An antibody Fv against a Burkholderiaceae cupin domain

The surface covered by this binder is a patch of beta strands and neighbouring loops on the (S)-ureidoglycine aminohydrolase cupin domain-containing protein from Burkholderiaceae. It mixes hydrophobic side chains, charged groups and accessible backbone. All structures here are models, and every effect on binding is a prediction drawn from them, with nothing measured.

The target sequence is: MNAFSTTPTISSERAPADIEHMIAGWETWHCDSSTFQHRYVPGATFYVVKGRARLSFAHGVQLDIEGGDFVSIGEGAEALWDIFAPIETRYTYHDGA

The starting Fv sequence is: VH: QVQLQESGAEVMKPGASVKISCKATGYSPHQNWIEWVKQRPGHGLEWIGEINLKRGYTYYNEKFKGKATFTADTSSNTAYMQLSSLTSEDSAVYYCARGSIPIEYWGQGTTLTVSS VL: DIELTQSPATLSVTPGDSVSLSCRASQSVDWAFHWYQQKSHESPRLLIKYISILESGIPSRFSGSGSGTDFTLSINSVETEDFGMYFCQQNLLGGSTFGGGTKLEIK

Binder residues are labelled HC or LC, for the heavy or light variable domain, and unlabelled residues belong to the target. Numbering runs sequentially along each chain and follows no antibody scheme.

In the starting model, HC W33 lies against R39 and V41, HC E50 forms a salt bridge with R39, and HC R55 forms one with D95. LC W31 rests on Q37, S56, E78, A79 and L80, while LC Y50 meets Q37 and L80. Each trial makes one mutation in the parent sequence, meaning the best design so far, and is compared with it.

The first trial changes H to P at position 30 of HC, in CDR-H1. The predicted verdict is essentially unchanged binding. The histidine lies against W29, whereas proline keeps no lasting contact with the target. Next door, HC Q31 gains a hydrogen bond and packing with H38, which may offset the loss. The parent sequence stays as it is.

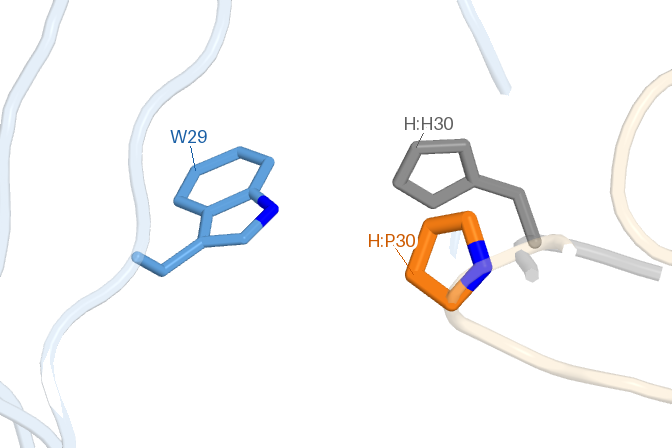
H to P at HC position 30 is shown near W29, with the old side chain in gray, the new one in orange and target residues in blue. Here and below, any dashes link polar atoms that lie close in one sampled model; the text counts only contacts that most of the models share.

The next trial changes S to D at position 100 of HC, in CDR-H3. With this mutation, binding is expected to stay about flat. Serine only grazes Q37, and so does aspartate, whose charge finds no partner. Elsewhere, LC L93 gains packing and a backbone hydrogen bond with E78, while LC L92 leaves A58. The mutation is not kept.

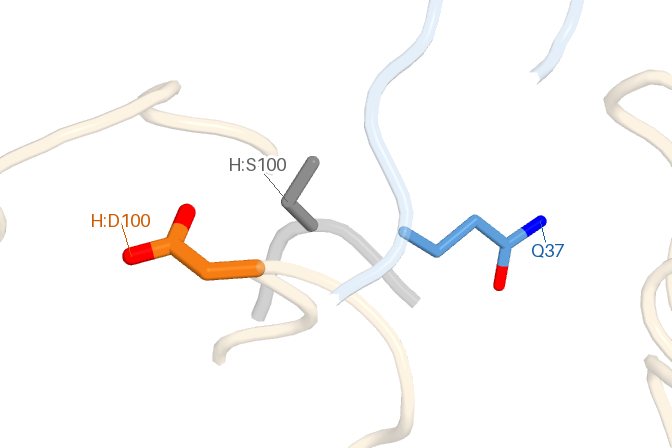
S to D at HC position 100 is shown beside Q37.

With S to D at position 96 of LC, in CDR-L3, one would expect the variant to bind about as tightly as the parent sequence. Neither residue makes a sustained contact with the target, so the added charge presumably has little to attract or repel there. Serine stays.

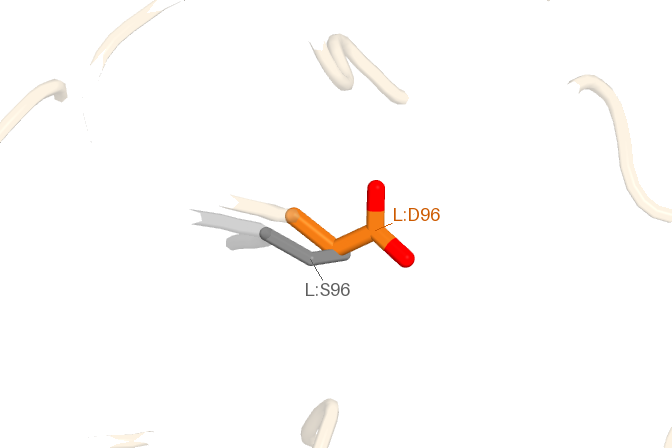
S to D at LC position 96 is shown, with no target residue near enough to draw.

For E to F at position 50 of HC, in CDR-H2, the computed verdict is little change in binding. The glutamate's salt bridge with R39 gives way to packing of the new ring against F4 and R39. Meanwhile, HC E35 forms its own salt bridge with R39, and HC Y59 gains contact with N2. The arginine thus still has an acidic partner, which may explain why so different a side chain is tolerated. Glutamate is retained.

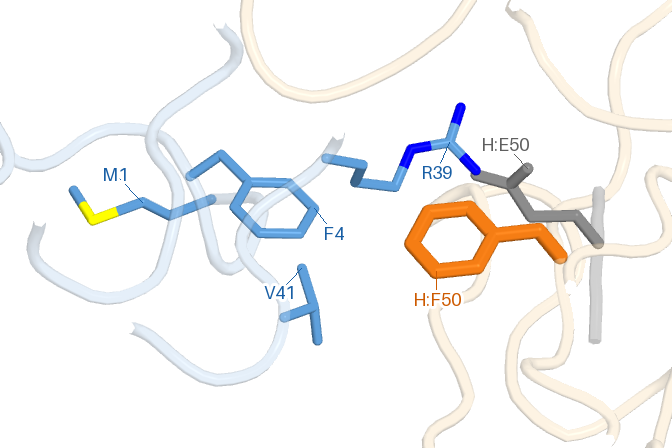
E to F at HC position 50 is shown with M1, F4, R39 and V41.

If N to S at position 91 of LC is applied, binding is predicted to hold roughly level. This CDR-L3 asparagine only brushes Q37 and E78, and serine does the same. Exchanging one small polar side chain for another leaves the contacts much as they are, and the parent sequence stands.

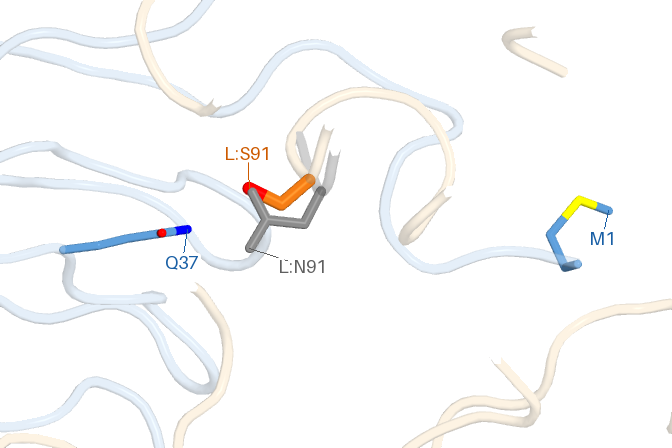
N to S at LC position 91 is shown with M1 and Q37.

Next comes Y to F at position 50 of LC, in CDR-L2. One would expect this variant to hold the target about as well as the parent sequence does. Tyrosine packs against Q37 and L80 and hydrogen bonds to the Q37 backbone. Phenylalanine lacks the hydroxyl and loses that bond, but its ring lies against T35 and F36 as well as Q37 and L80. The hydroxyl therefore seems dispensable when the ring is well seated. Tyrosine remains.

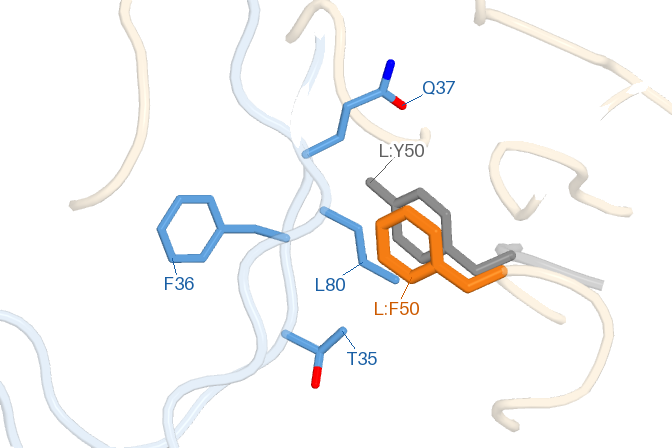
Y to F at LC position 50 is shown with T35, F36, Q37 and L80.

The modelled verdict on Y to V at position 57 of HC, in CDR-H2, is about the same binding. Tyrosine rests on V41 and hydrogen bonds to D95. Valine keeps only the hydrophobic contact with V41, while LC W31 gains a hydrogen bond to the F57 backbone. The bond to D95 appears to be either minor or compensated. The mutation is set aside.

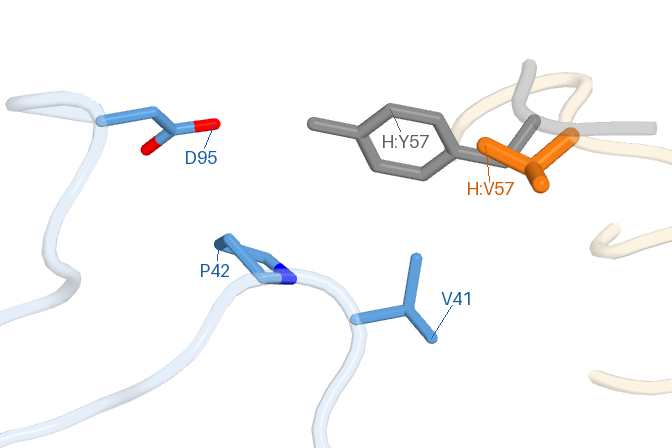
Y to V at HC position 57 is shown with V41, P42 and D95.

If G to I at position 95 of LC is introduced, in CDR-L3, predicted binding hardly moves. Glycine skims M1 at the target's amino terminus, and isoleucine merely skims N2, so the extra bulk finds no pocket. LC L93 gains a backbone hydrogen bond to E78, but LC W31 loses its packing on E78 and LC L92 its packing on A58. Glycine stays.

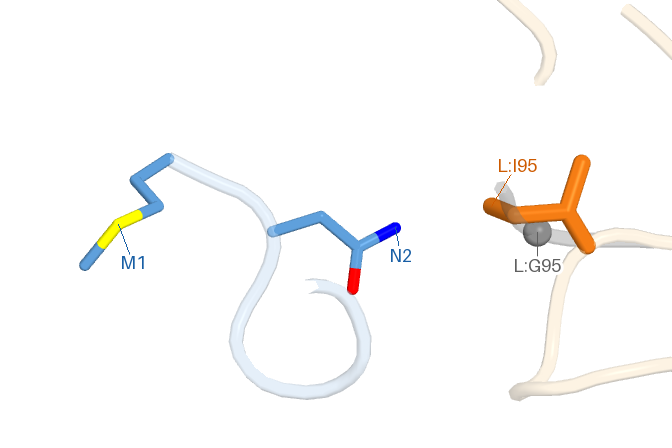
G to I at LC position 95 is shown with M1 and N2.

With Y to N at position 59 of HC, in CDR-H2, one would expect affinity close to that of the parent sequence. The tyrosine ring covers A3, F4 and V41, and asparagine trades this packing for a hydrogen bond to N2. LC N91 also gains a hydrogen bond to Q37, as HC I101 loses its packing there. The polar gains may balance the hydrophobic losses, and the mutation is not adopted.

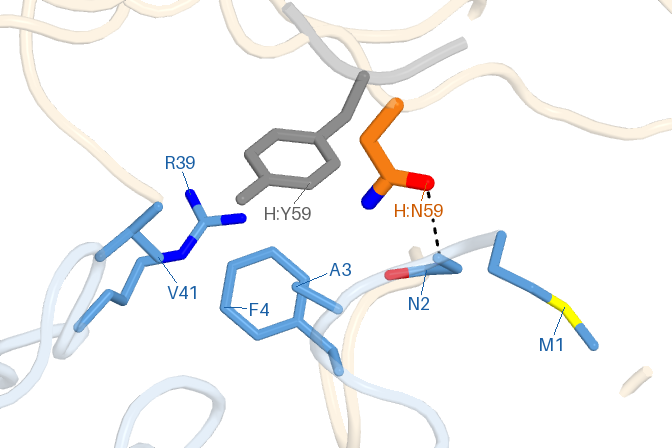
Y to N at HC position 59 is shown with M1, N2, A3, F4, R39 and V41.

For G to V at position 95 of LC, the predicted verdict is no real change in binding. Glycine's faint contact with M1 disappears, and valine makes no persistent contact of its own, although HC Y59 now touches N2. Like isoleucine, valine fits here without an evident benefit. The parent sequence is still the starting design.

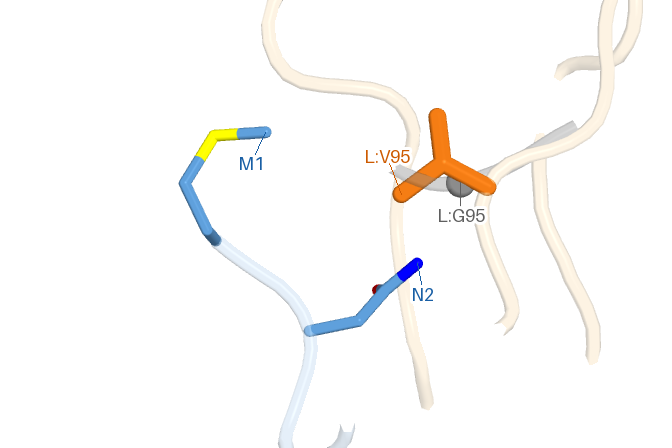
G to V at LC position 95 is shown with M1 and N2.

If N to G at position 91 of LC is applied, binding is predicted to go up. Asparagine's light contacts with Q37 and E78 vanish, and glycine does not engage the target, but the binder shifts its pose. HC E35 forms a salt bridge with R39, and HC S100 hydrogen bonds to Q37 and packs against R39, while HC I101 gives up its packing on Q37.

The benefit therefore seems indirect. Since serine at LC position 91 makes little difference, it may take complete removal of the side chain, or glycine's backbone freedom, to let the Fv settle this way. This variant becomes the parent sequence.

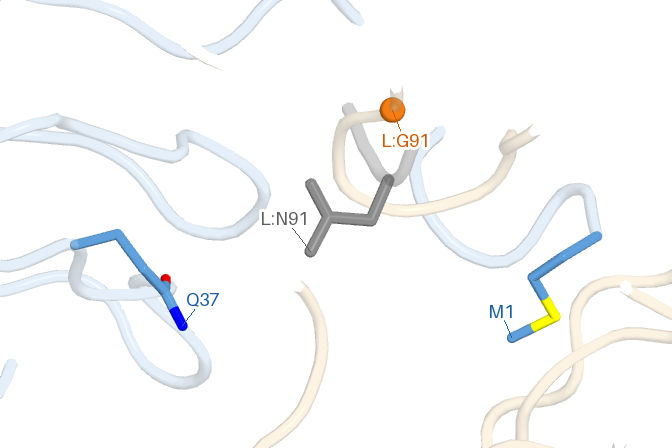
N to G at LC position 91 is shown with M1 and Q37.

With Y to S at position 50 of LC, one would expect the variant to bind far more weakly than the parent sequence. In the parent sequence, tyrosine now spans T35, F36, Q37 and L80 and hydrogen bonds to the Q37 backbone. Serine touches only L80, the pose moves, and HC S100 loses its hydrogen bond to Q37. Phenylalanine, tried on the starting design, keeps the ring and is tolerated, whereas serine keeps a hydroxyl and is not. The comparison suggests that the ring's broad, flat surface is what matters. Tyrosine is retained.

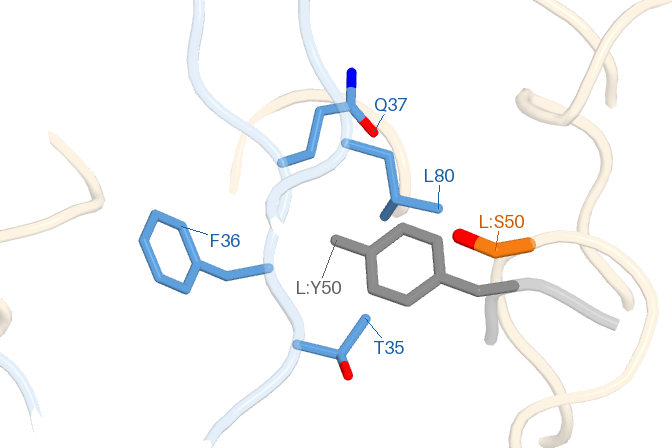
Y to S at LC position 50 is shown with T35, F36, Q37 and L80.

The computed verdict on Y to I at position 57 of HC is improved binding. In the current pose, tyrosine packs against V41 and hydrogen bonds to E75, while isoleucine makes only glancing contact with either. These contacts do not explain the gain. The neutral result for valine comes from a different parent sequence, so it cannot show that isoleucine's extra carbon is responsible. The mutation is carried forward alongside LC G91.

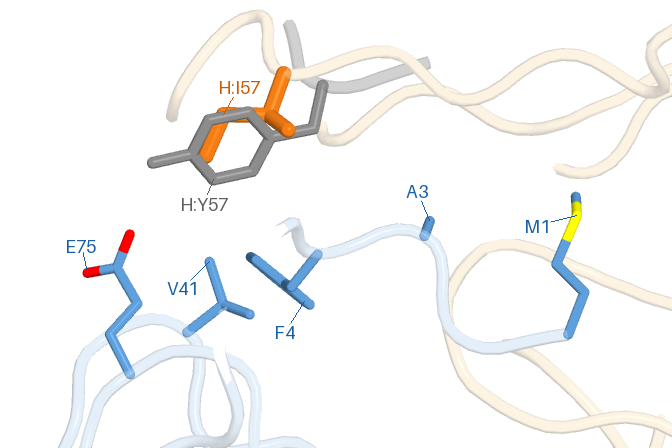
Y to I at HC position 57 is shown with M1, A3, F4, V41 and E75.

If L to N at position 93 of LC is made, in CDR-L3, binding is expected to fall sharply. Leucine by now packs against F4, R39 and G76, and its backbone hydrogen bonds to E78. Asparagine preserves the backbone bond but none of the packing. HC E35 also loses its salt bridge with R39, and HC S100 loses its contacts with Q37 and R39. The two side chains are similar in size, so leucine's hydrophobic character probably matters, perhaps by holding R39 where HC can reach it. The mutation is discarded.

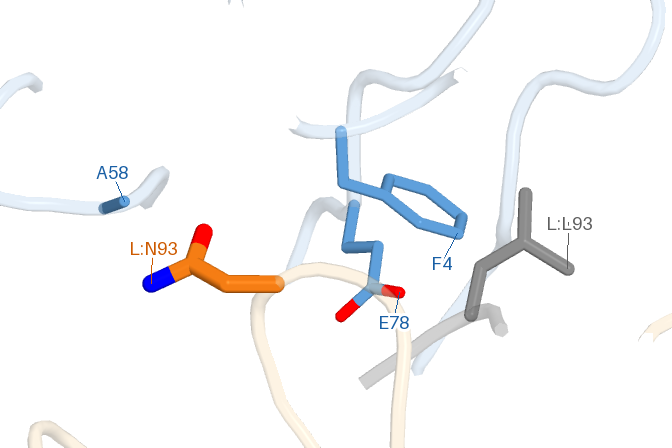
L to N at LC position 93 is shown with F4, A58 and E78, with the old binder laid onto the new pose.

With S to E at position 100 of HC, one would expect tighter binding than with the parent sequence. Glutamate keeps serine's hydrogen bond to Q37 and its packing against R39, and adds a salt bridge with R39. It also comes close to the like charge of E78, a cost that the new attraction apparently outweighs. Aspartate forms no such bridge in the earlier trial, but it is both shorter and tested before the pose shift, so either reach or context could account for the difference. The mutation is kept.

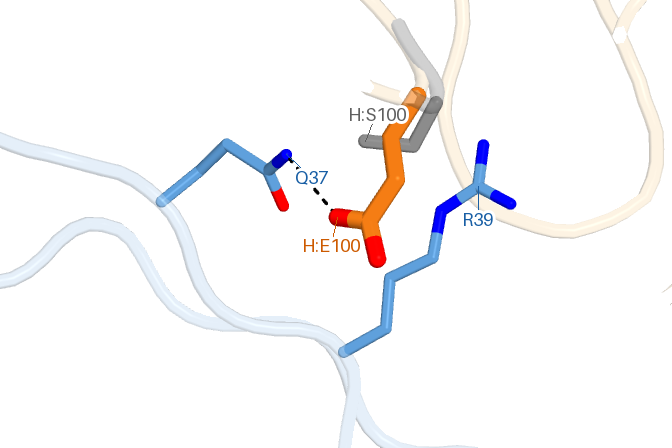
S to E at HC position 100 is shown with Q37 and R39.

The best design overall combines N to G at LC position 91, Y to I at HC position 57 and S to E at HC position 100. It is predicted to bind far better than the starting design, although confidence in its modelled interface is only moderate.

The final sequence is: VH: QVQLQESGAEVMKPGASVKISCKATGYSPHQNWIEWVKQRPGHGLEWIGEINLKRGITYYNEKFKGKATFTADTSSNTAYMQLSSLTSEDSAVYYCARGEIPIEYWGQGTTLTVSS VL: DIELTQSPATLSVTPGDSVSLSCRASQSVDWAFHWYQQKSHESPRLLIKYISILESGIPSRFSGSGSGTDFTLSINSVETEDFGMYFCQQGLLGGSTFGGGTKLEIK

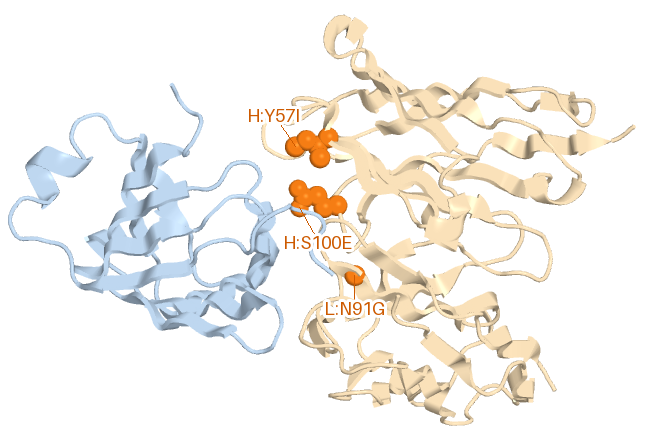
The whole final complex is shown with the target in pale blue, the binder in pale orange and the side chains that differ from the start as orange spheres.

For this target, the predictions favor a binder built around R39 and Q37. R39 takes salt bridges from HC E35, E50 and E100, with HC W33 and LC L93 packed against it. Q37 takes hydrogen bonds from HC E100 and the HC I101 backbone. Beside these, the models favor an aromatic ring at LC position 50 over T35, F36, Q37 and L80, and a hydrophobic leucine at LC position 93 against F4, R39 and G76. LC W31 also covers a broad area from S56 to L80, though no trial tests it.

The predictions also favor glycine at LC position 91, apparently for the pose it permits, and isoleucine at HC position 57, for reasons that remain unclear. The substitutions tried at HC positions 30, 50 and 59 and at LC positions 95 and 96 offer no predicted gain. The changes to avoid are those that replace the ring at LC position 50 or the leucine at LC position 93 with a small polar side chain.